# Fitting a minibinder to the helical surface of VapC

The surface of ribonuclease VapC that this binder covers is built mostly from helices, with hydrophobic side chains lying among polar groups. The binder has 80 residues and three helices, the third supplying most of the starting contacts. All structures and binding effects here are computed rather than measured, so experiments could tell a different story.

Target sequence: MAGALLDTHALYWAVSGESRLSSQAVTVFGQSQTDGRLFISPISAWEMSLAAQKRVNALNFGNLSLEEWFSRARKQILFRPLPITQRIAIEAATVAKDTGHRDPADCYMIATARVRKIPVITRDAVILKIAASGYVSAIAC

Starting binder: MSDEEKERIAEEAYRILKRKFPGLSKKVSDEEFLRKLRKEIKKIVEKYPPPDSTEKELEELRGYLLAMVWMKWRREEAAA

Predicted complex (target, then binder):
């Protein structure tokens, strides 16, 4: 039916199990999986690649390369990537203007969710605040 | 239904299905595995419906159970 977009931390937690997802998020997750409409953005690969380059490792990939991690993650939670189209890139710039929030990753996530008319599953307080105004649909996880 | 109750039901559903269909995830495609789990979870919920549940609440529970069983099964496979 509608589907849902996982933000980067939601993806990581769903795969790793290091943090419990909310019951509401899990329900939407399962419904989206059943319909083949659980999505991620390529921006998450970019974000996790940057995190892997830091001296202080906030994310645990075990002994896996990031490519191996994503391959395994896909099998664990059956997501499909949504490409970043020209329309989404233009929308991301509009998101930055409309909201005053300039984090490129968040703008791309919000733009993807808006263009595709699906909620973002997230724990990010800024995204949730933007969603509270009706600008984007979000599900707290 | 409380989150704690949903988690308990999900754990029990996982144990039942893992015992009944050992190694199923390795024998069929991911799509077939999902379809099988969805069908079996529907049977479990029909046999043991939570009291006073609407059909919408049962549908939500089935989705929740599918996600939890799927993630646990795959996570344990990855750890093996």
């Amino acid at each position: 039916m509608a589907g849902a977009l996982l933000d980067t931390h939601a993806l990581y937690w769903a795969v790793s199990g290091e943090s419990r997802l909310s019951s509401q998020a899990v329900t939407v997750f399962g419904q989206s999986q059943t319909d083949g409409r659980l999505f991620i953005s390529p921006i998450s690969a970019w974000e996790m690649s940057l995190a892997a380059q830091k001296r202080v490792n906030a994310l645990n990939f075990g002994n896996l390369s990031l490519e191996e991690w994503f391959s395994r993650a896909r099998k664990q939670i059956l997501f499909r990537p949504l490409p970043i189209t020209q329309r989404i890139a233009i929308e991301a710039a509009t998101v930055a203007k409309d909201t005053g929030h300039r984090d490129p990753a968040d703008c791309y996530m919000i733009a993807t969710a808006r263009v595709r008319k699906i909620p973002v599953i997230t724990r990010d307080a800024v995204i949730l605040k933007i969603a509270a105004s009706g600008y984007v649909s979000a599900i707290a996880c | 239904m409380s989150d704690e109750e949903k988690e308990r039901i999900a754990e029990e559903a996982y144990r039942i299905l893992k015992r009944k269909f050992p190694g199923l995830s390795k024998k069929v495609s991911d799509e077939e595995f999902l379809r099988k789990l969805r069908k079996e979870i529907k049977k479990i919920v029909e046999k043991y419906p939570p009291p006073d549940s609407t059909e919408k609440e049962l549908e939500e529970l089935r989705g929740y159970l599918l996600a939890m069983v799927w993630m646990k099964w795959r996570r344990e496979e990855a750890a093996a």

Each round alters the working design, meaning the best binder so far, and is compared with it. Residues belong to the binder unless identified as the target's.

## 1. What does L34F/W70Y do?

The pair is predicted to diminish binding. In the starting design, L34 on helix 2 and W70 on helix 3 both rest against target L78, and W70 hydrogen-bonds to the backbone of target Q76. The new rings may fit this shared site less well, but the variant cannot be placed reliably, and neither change is kept.

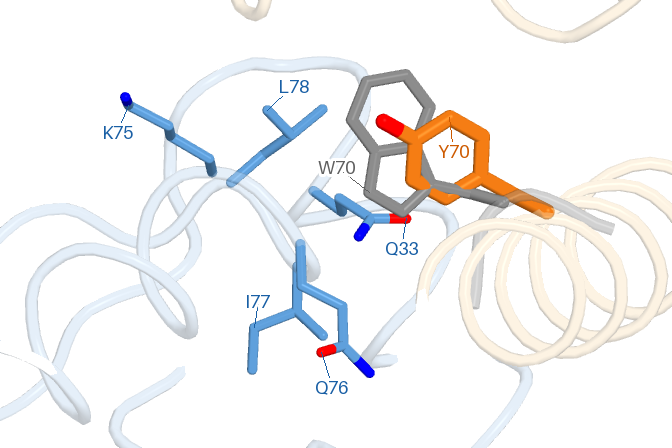
W70Y is shown near target Q76, I77 and L78, with the old side chain gray, the new one orange and target residues blue. Only one of the repeated predictions is pictured each time, with dashes for its possible hydrogen bonds; the text goes by what most predictions agree on, which may be fewer bonds.

## 2. How does R75V fare?

Predicted binding falls sharply. R75 on helix 3 hydrogen-bonds to the backbone of target A14 and V15 and touches target S16. The variant's position is uncertain, but a short valine side chain cannot donate those bonds, a likely reason for the loss. R75 stays.

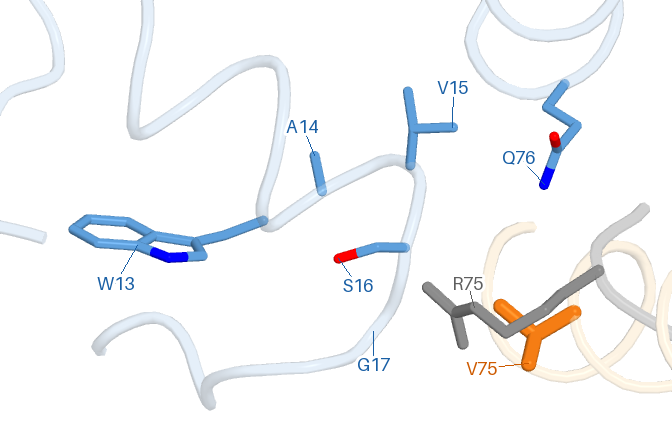
R75V appears beside target A14, V15 and S16.

## 3. What follows from E60Y/M71K?

Together these changes are expected to diminish binding greatly, and both are dropped. On helix 3, E60 lies against target T27, while M71 nestles among target A14, F29 and I77. Lysine would bring a charge into that hydrophobic patch, though with paired changes and no dependable structure, the tyrosine could also be responsible.

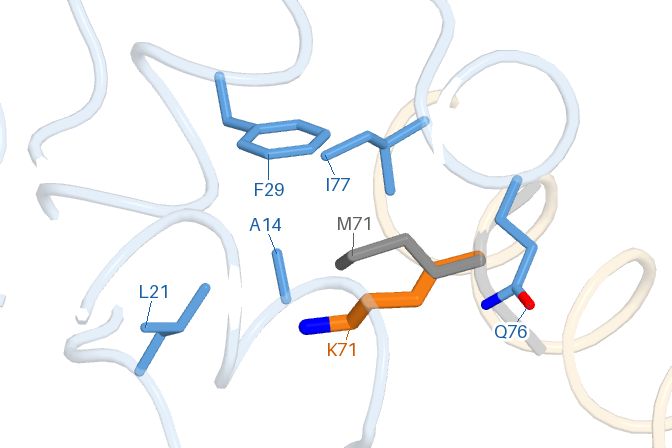
M71K is overlaid on the earlier design's pose, near target A14, F29 and I77.

## 4. What happens with R74D?

A large loss of binding is predicted, so R74 remains. This helix 3 arginine lies along target K75 and Q76 and hydrogen-bonds to the backbone of the former. Aspartate is shorter and offers no side-chain donor, which may explain the result, although its own contacts are unresolved.

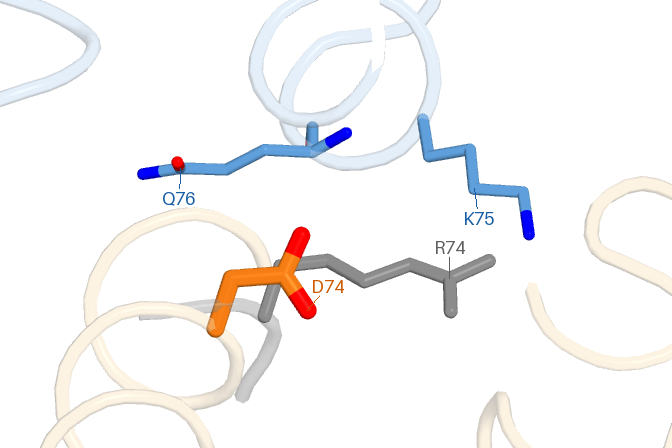
R74D is drawn with target K75 and Q76.

## 5. Where does L34H/E59K lead?

The pair is predicted to boost binding and enters the working design. H34 keeps leucine's contact with target L78 and adds target Q33, suggesting that a polar ring suits this partly polar spot. E59 only grazes target Q31, and K59 has no lasting partner. The contacts point toward histidine, but the benefit cannot be assigned to either change alone.

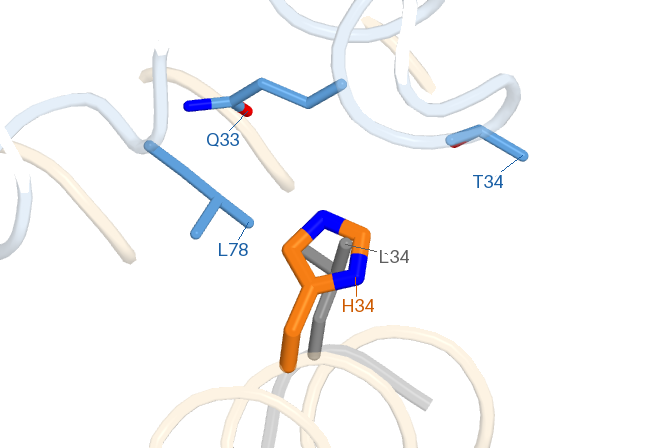
L34H is shown beside target Q33, T34 and L78.

## 6. What is the effect of D3L?

Modelled binding drops steeply, and D3 is retained. In the working design, this helix 1 aspartate only brushes target R20 and S23, and the leucine variant has no trustworthy placement. Such faint contacts do not explain so large an effect.

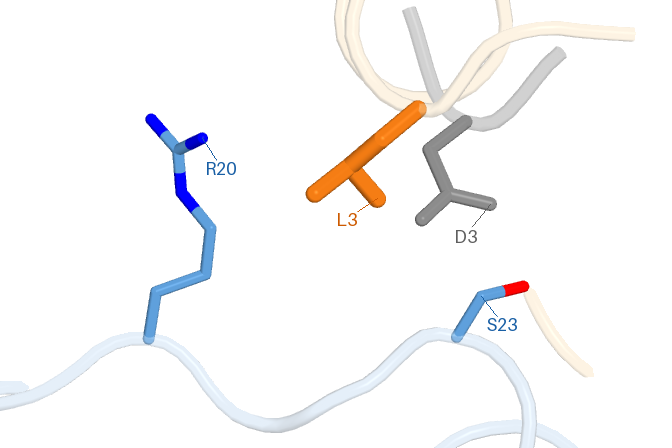
D3L appears with target R20 and S23.

## 7. How does the design respond to A67I?

The change is predicted to diminish binding severely. A67 on helix 3 sits against target V26 and F29. No clear arrangement emerges for the variant, but branched isoleucine probably needs more room than this close approach allows. Alanine stays.

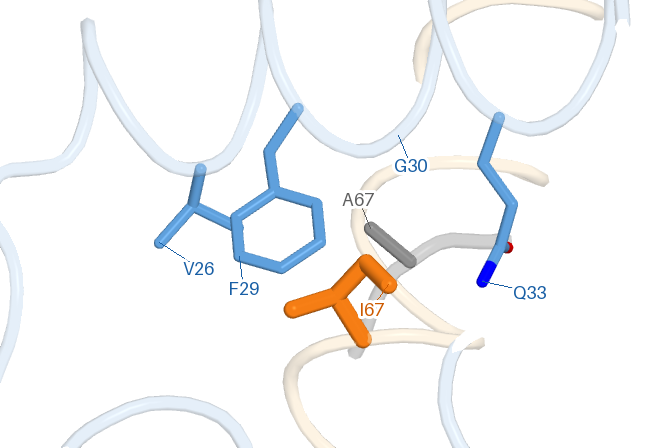
A67I is drawn among target V26, F29, G30 and Q33.

## 8. What comes of E7H/L66Q?

Binding is expected to weaken, so the pair is set aside. On helix 1, E7 forms a salt bridge with target R20, whereas H7 merely leans on it. On helix 3, L66 skims target G30 and T34, while Q66 makes no persistent contact. R74 also stops packing against target K75. Losing the charge pair is a plausible cause, though it is not isolated.

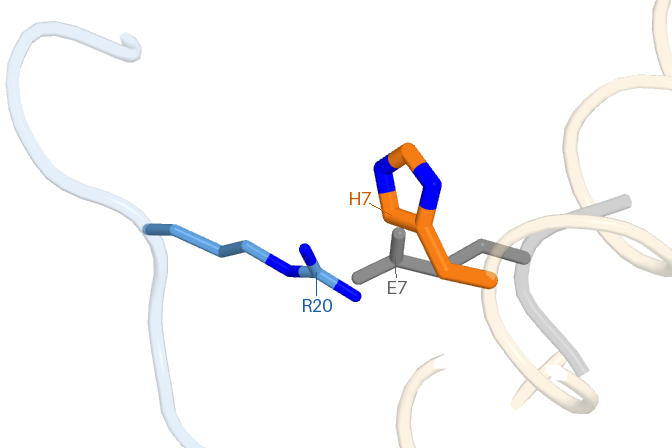
E7H is shown next to target R20.

## 9. How does H34L/W70Y compare?

This combination greatly diminishes predicted binding and is discarded. H34 touches target Q33 and L78, while W70 meets target I77 and L78 and hydrogen-bonds to the backbone of target K75 and Q76. The variant's contacts cannot be established. Both rounds containing W70Y lose ground, hinting that tyrosine substitutes poorly for the larger indole ring, but both also alter position 34.

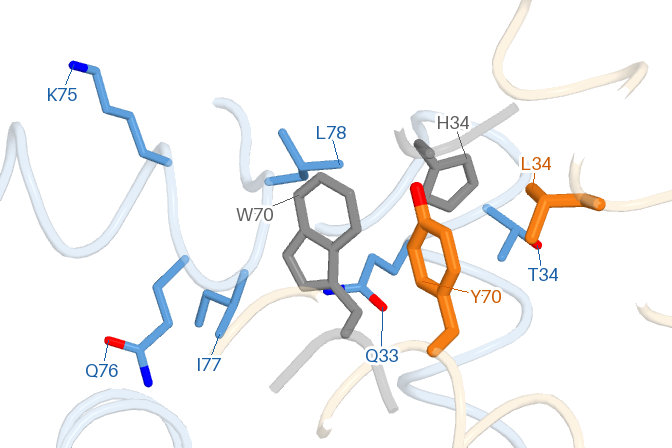
W70Y and H34L appear near target Q33, K75, Q76, I77 and L78.

## 10. What does L66H do?

It is predicted to boost binding and is carried forward. Where leucine only skims target G30 and T34, histidine settles against target T34, perhaps because its polar ring suits threonine's mixed character.

The effect may also be indirect. D30 gains contacts with target K75 and Q76, and H34 gains a hydrogen bond to the backbone of target Q76. Meanwhile A67 loses target F29, and W70 loses its contact with target L78 and its bond to the backbone of target K75.

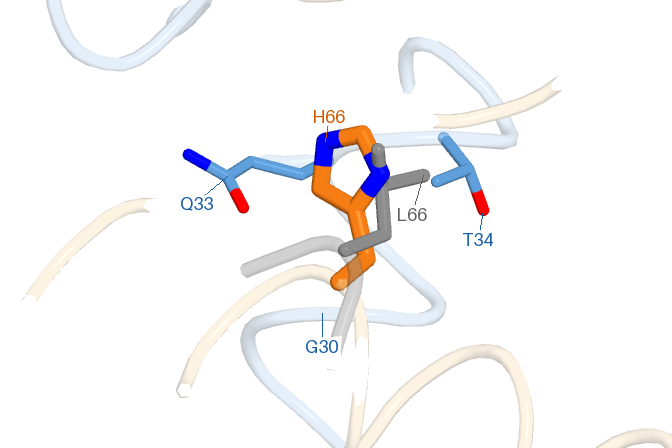
L66H is drawn with target G30, Q33 and T34.

## 11. What happens with E60Q?

Computed binding diminishes sharply, and the change is rejected. E60 rests on target T27, while the glutamine variant cannot be positioned with confidence. The two side chains are similar in size, so the negative charge may matter, although the threonine contact does not reveal why.

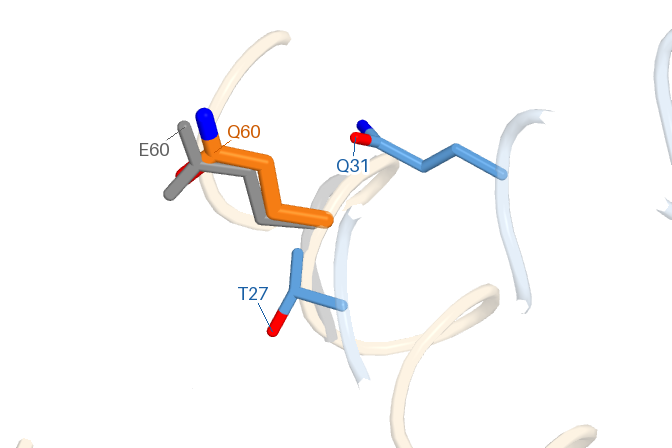
E60Q is superimposed on the earlier design's pose, beside target T27 and Q31.

## 12. What follows from H34L/K59E?

Restoring these starting residues is predicted to diminish binding, so H34 and K59 remain. L34 still meets target L78 but lacks histidine's hydrogen bond to the backbone of target Q76. Position 59 makes only glancing contact either way.

Elsewhere, D30 loses target K75 and Q76, W70 trades target F29 for target Q33, A67 regains target F29, and H66 hydrogen-bonds to target Q33. Poorer anchoring around target Q76 may outweigh these gains, though the two changes are again inseparable.

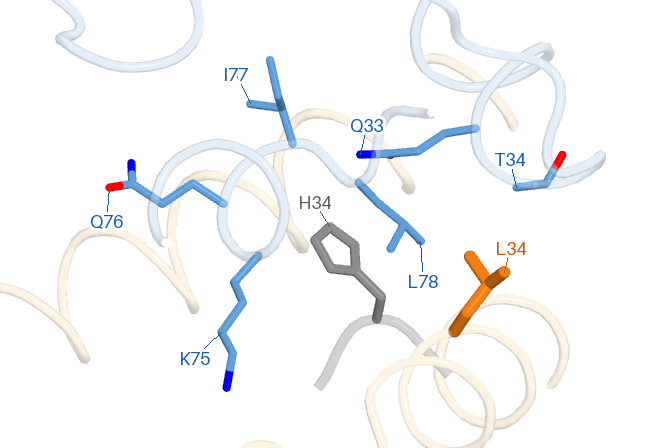
H34L is shown near target Q33, Q76 and L78.

## 13. How does G63S/H66N fare?

Predicted binding is essentially unchanged, and the working design stands. On helix 3, S63 sits against target T27 and G30, which glycine only brushes, while N66 gives up histidine's contact with target T34.

D30 exchanges its packing against target K75 and Q76 for a salt bridge to that lysine. A67 regains target F29 and W70 its bond to the backbone of target K75, but H34 loses its bond to target Q76. These gains and losses may cancel.

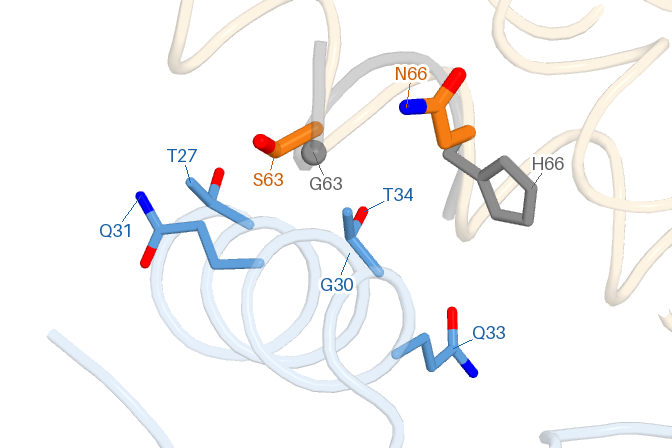
G63S and H66N appear with target T27, G30 and T34.

## 14. What is the effect of D30I?

A steep decline in binding is predicted, so D30 stays. This helix 2 aspartate touches target K75 and Q76, whereas isoleucine touches only the lysine. Replacing a negative charge with a hydrophobic group beside a positive side chain is probably unfavorable, and the lost glutamine contact may add to the cost.

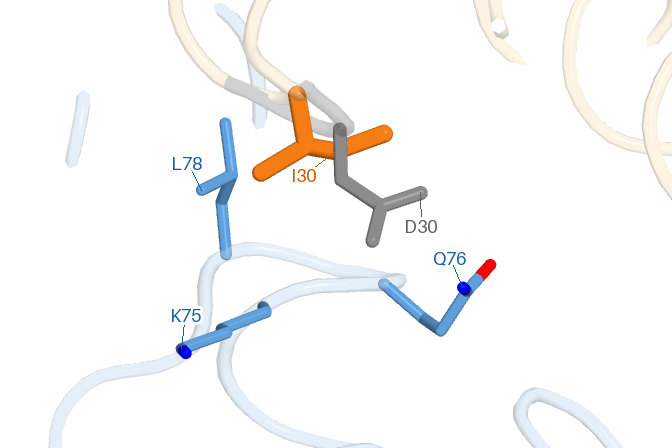
D30I is drawn near target K75, Q76 and L78.

## 15. Where does E60D lead?

This change is expected to boost binding and joins the working design. D60 preserves the contact with target T27 and adds a hydrogen bond to target Q31. Read alongside E60Q, the result suggests that this position prefers a carboxylate, and that the shorter side chain places it better.

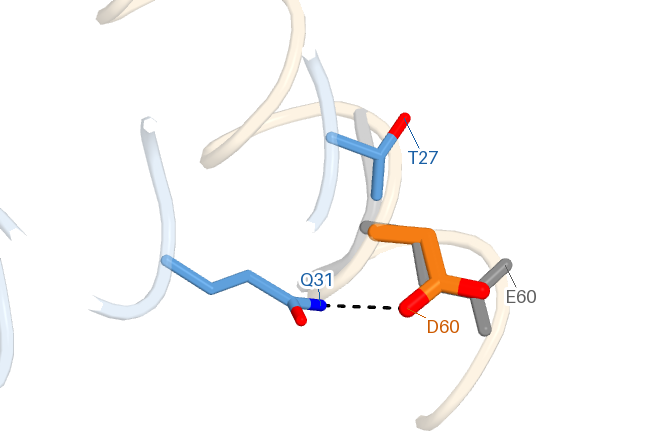
E60D is shown beside target T27 and Q31.

## 16. What comes of M68L?

The substitution is predicted to diminish binding greatly and is not adopted. M68 on helix 3 lies against target V26. Leucine is also hydrophobic, so methionine's flexible, unbranched shape may be what matters, but the variant's structure is too uncertain to confirm this.

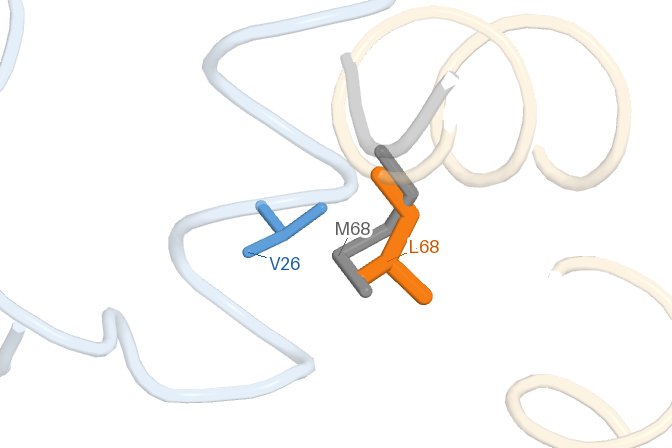
M68L appears next to target V26.

## 17. How does the design respond to K27Q?

Modelled binding stays about level, and K27 is kept. Neither lysine nor glutamine at this loop position maintains contact with the target, which probably explains the indifference.

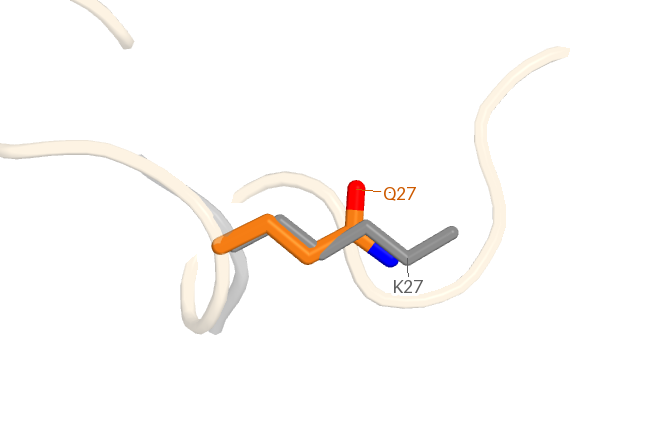
K27Q is shown with no target residue close enough to draw.

## The resulting design

The best design carries L34H/E59K/E60D/L66H. It is predicted to bind far better than the starting binder, and its interface is modelled with confidence.

Final binder: MSDEEKERIAEEAYRILKRKFPGLSKKVSDEEFHRKLRKEIKKIVEKYPPPDSTEKELKDLRGYLHAMVWMKWRREEAAA

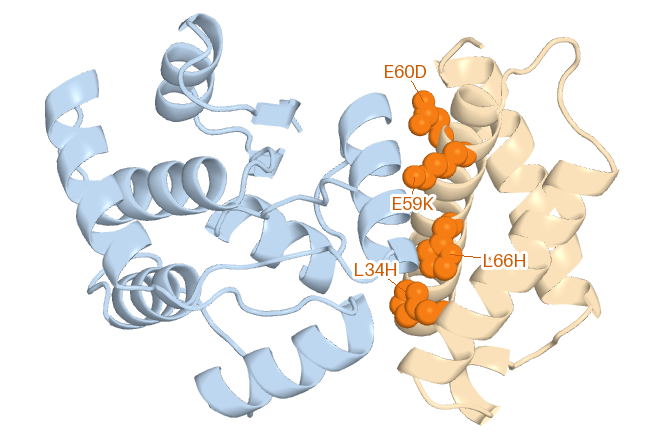
The whole final complex shows the target in pale blue, the binder in pale orange and the side chains that differ from the start as orange spheres.

## What this target wants from a binder

The predictions favor a closely fitted hydrophobic face on helix 3. In the final model, Y64, A67, M68 and M71 gather around target V26, while W70 covers target F29, Q76 and I77. Single changes support a small residue at 67 and methionine over leucine at 68. Support for W70 and M71 comes from contacts and paired changes, and Y64 is untested.

Around this core, polar side chains are favored: aspartate at 30 beside target K75, aspartate at 60 bonding to target Q31, and histidine at 66 against target Q33 and T34. Histidine at 34, adopted together with K59, reaches the backbone of target Q76. The predictions also favor keeping D3, R74 and R75. In the final model, D3 hydrogen-bonds to target S23, and R74 takes over from R75 in bonding to the backbone of target A14 and V15.

The changes to avoid, according to these predictions, are branched bulk at 67, loss of the acids at 3, 30 or 60, short replacements for the arginines at 74 and 75, and probably a charge at 71.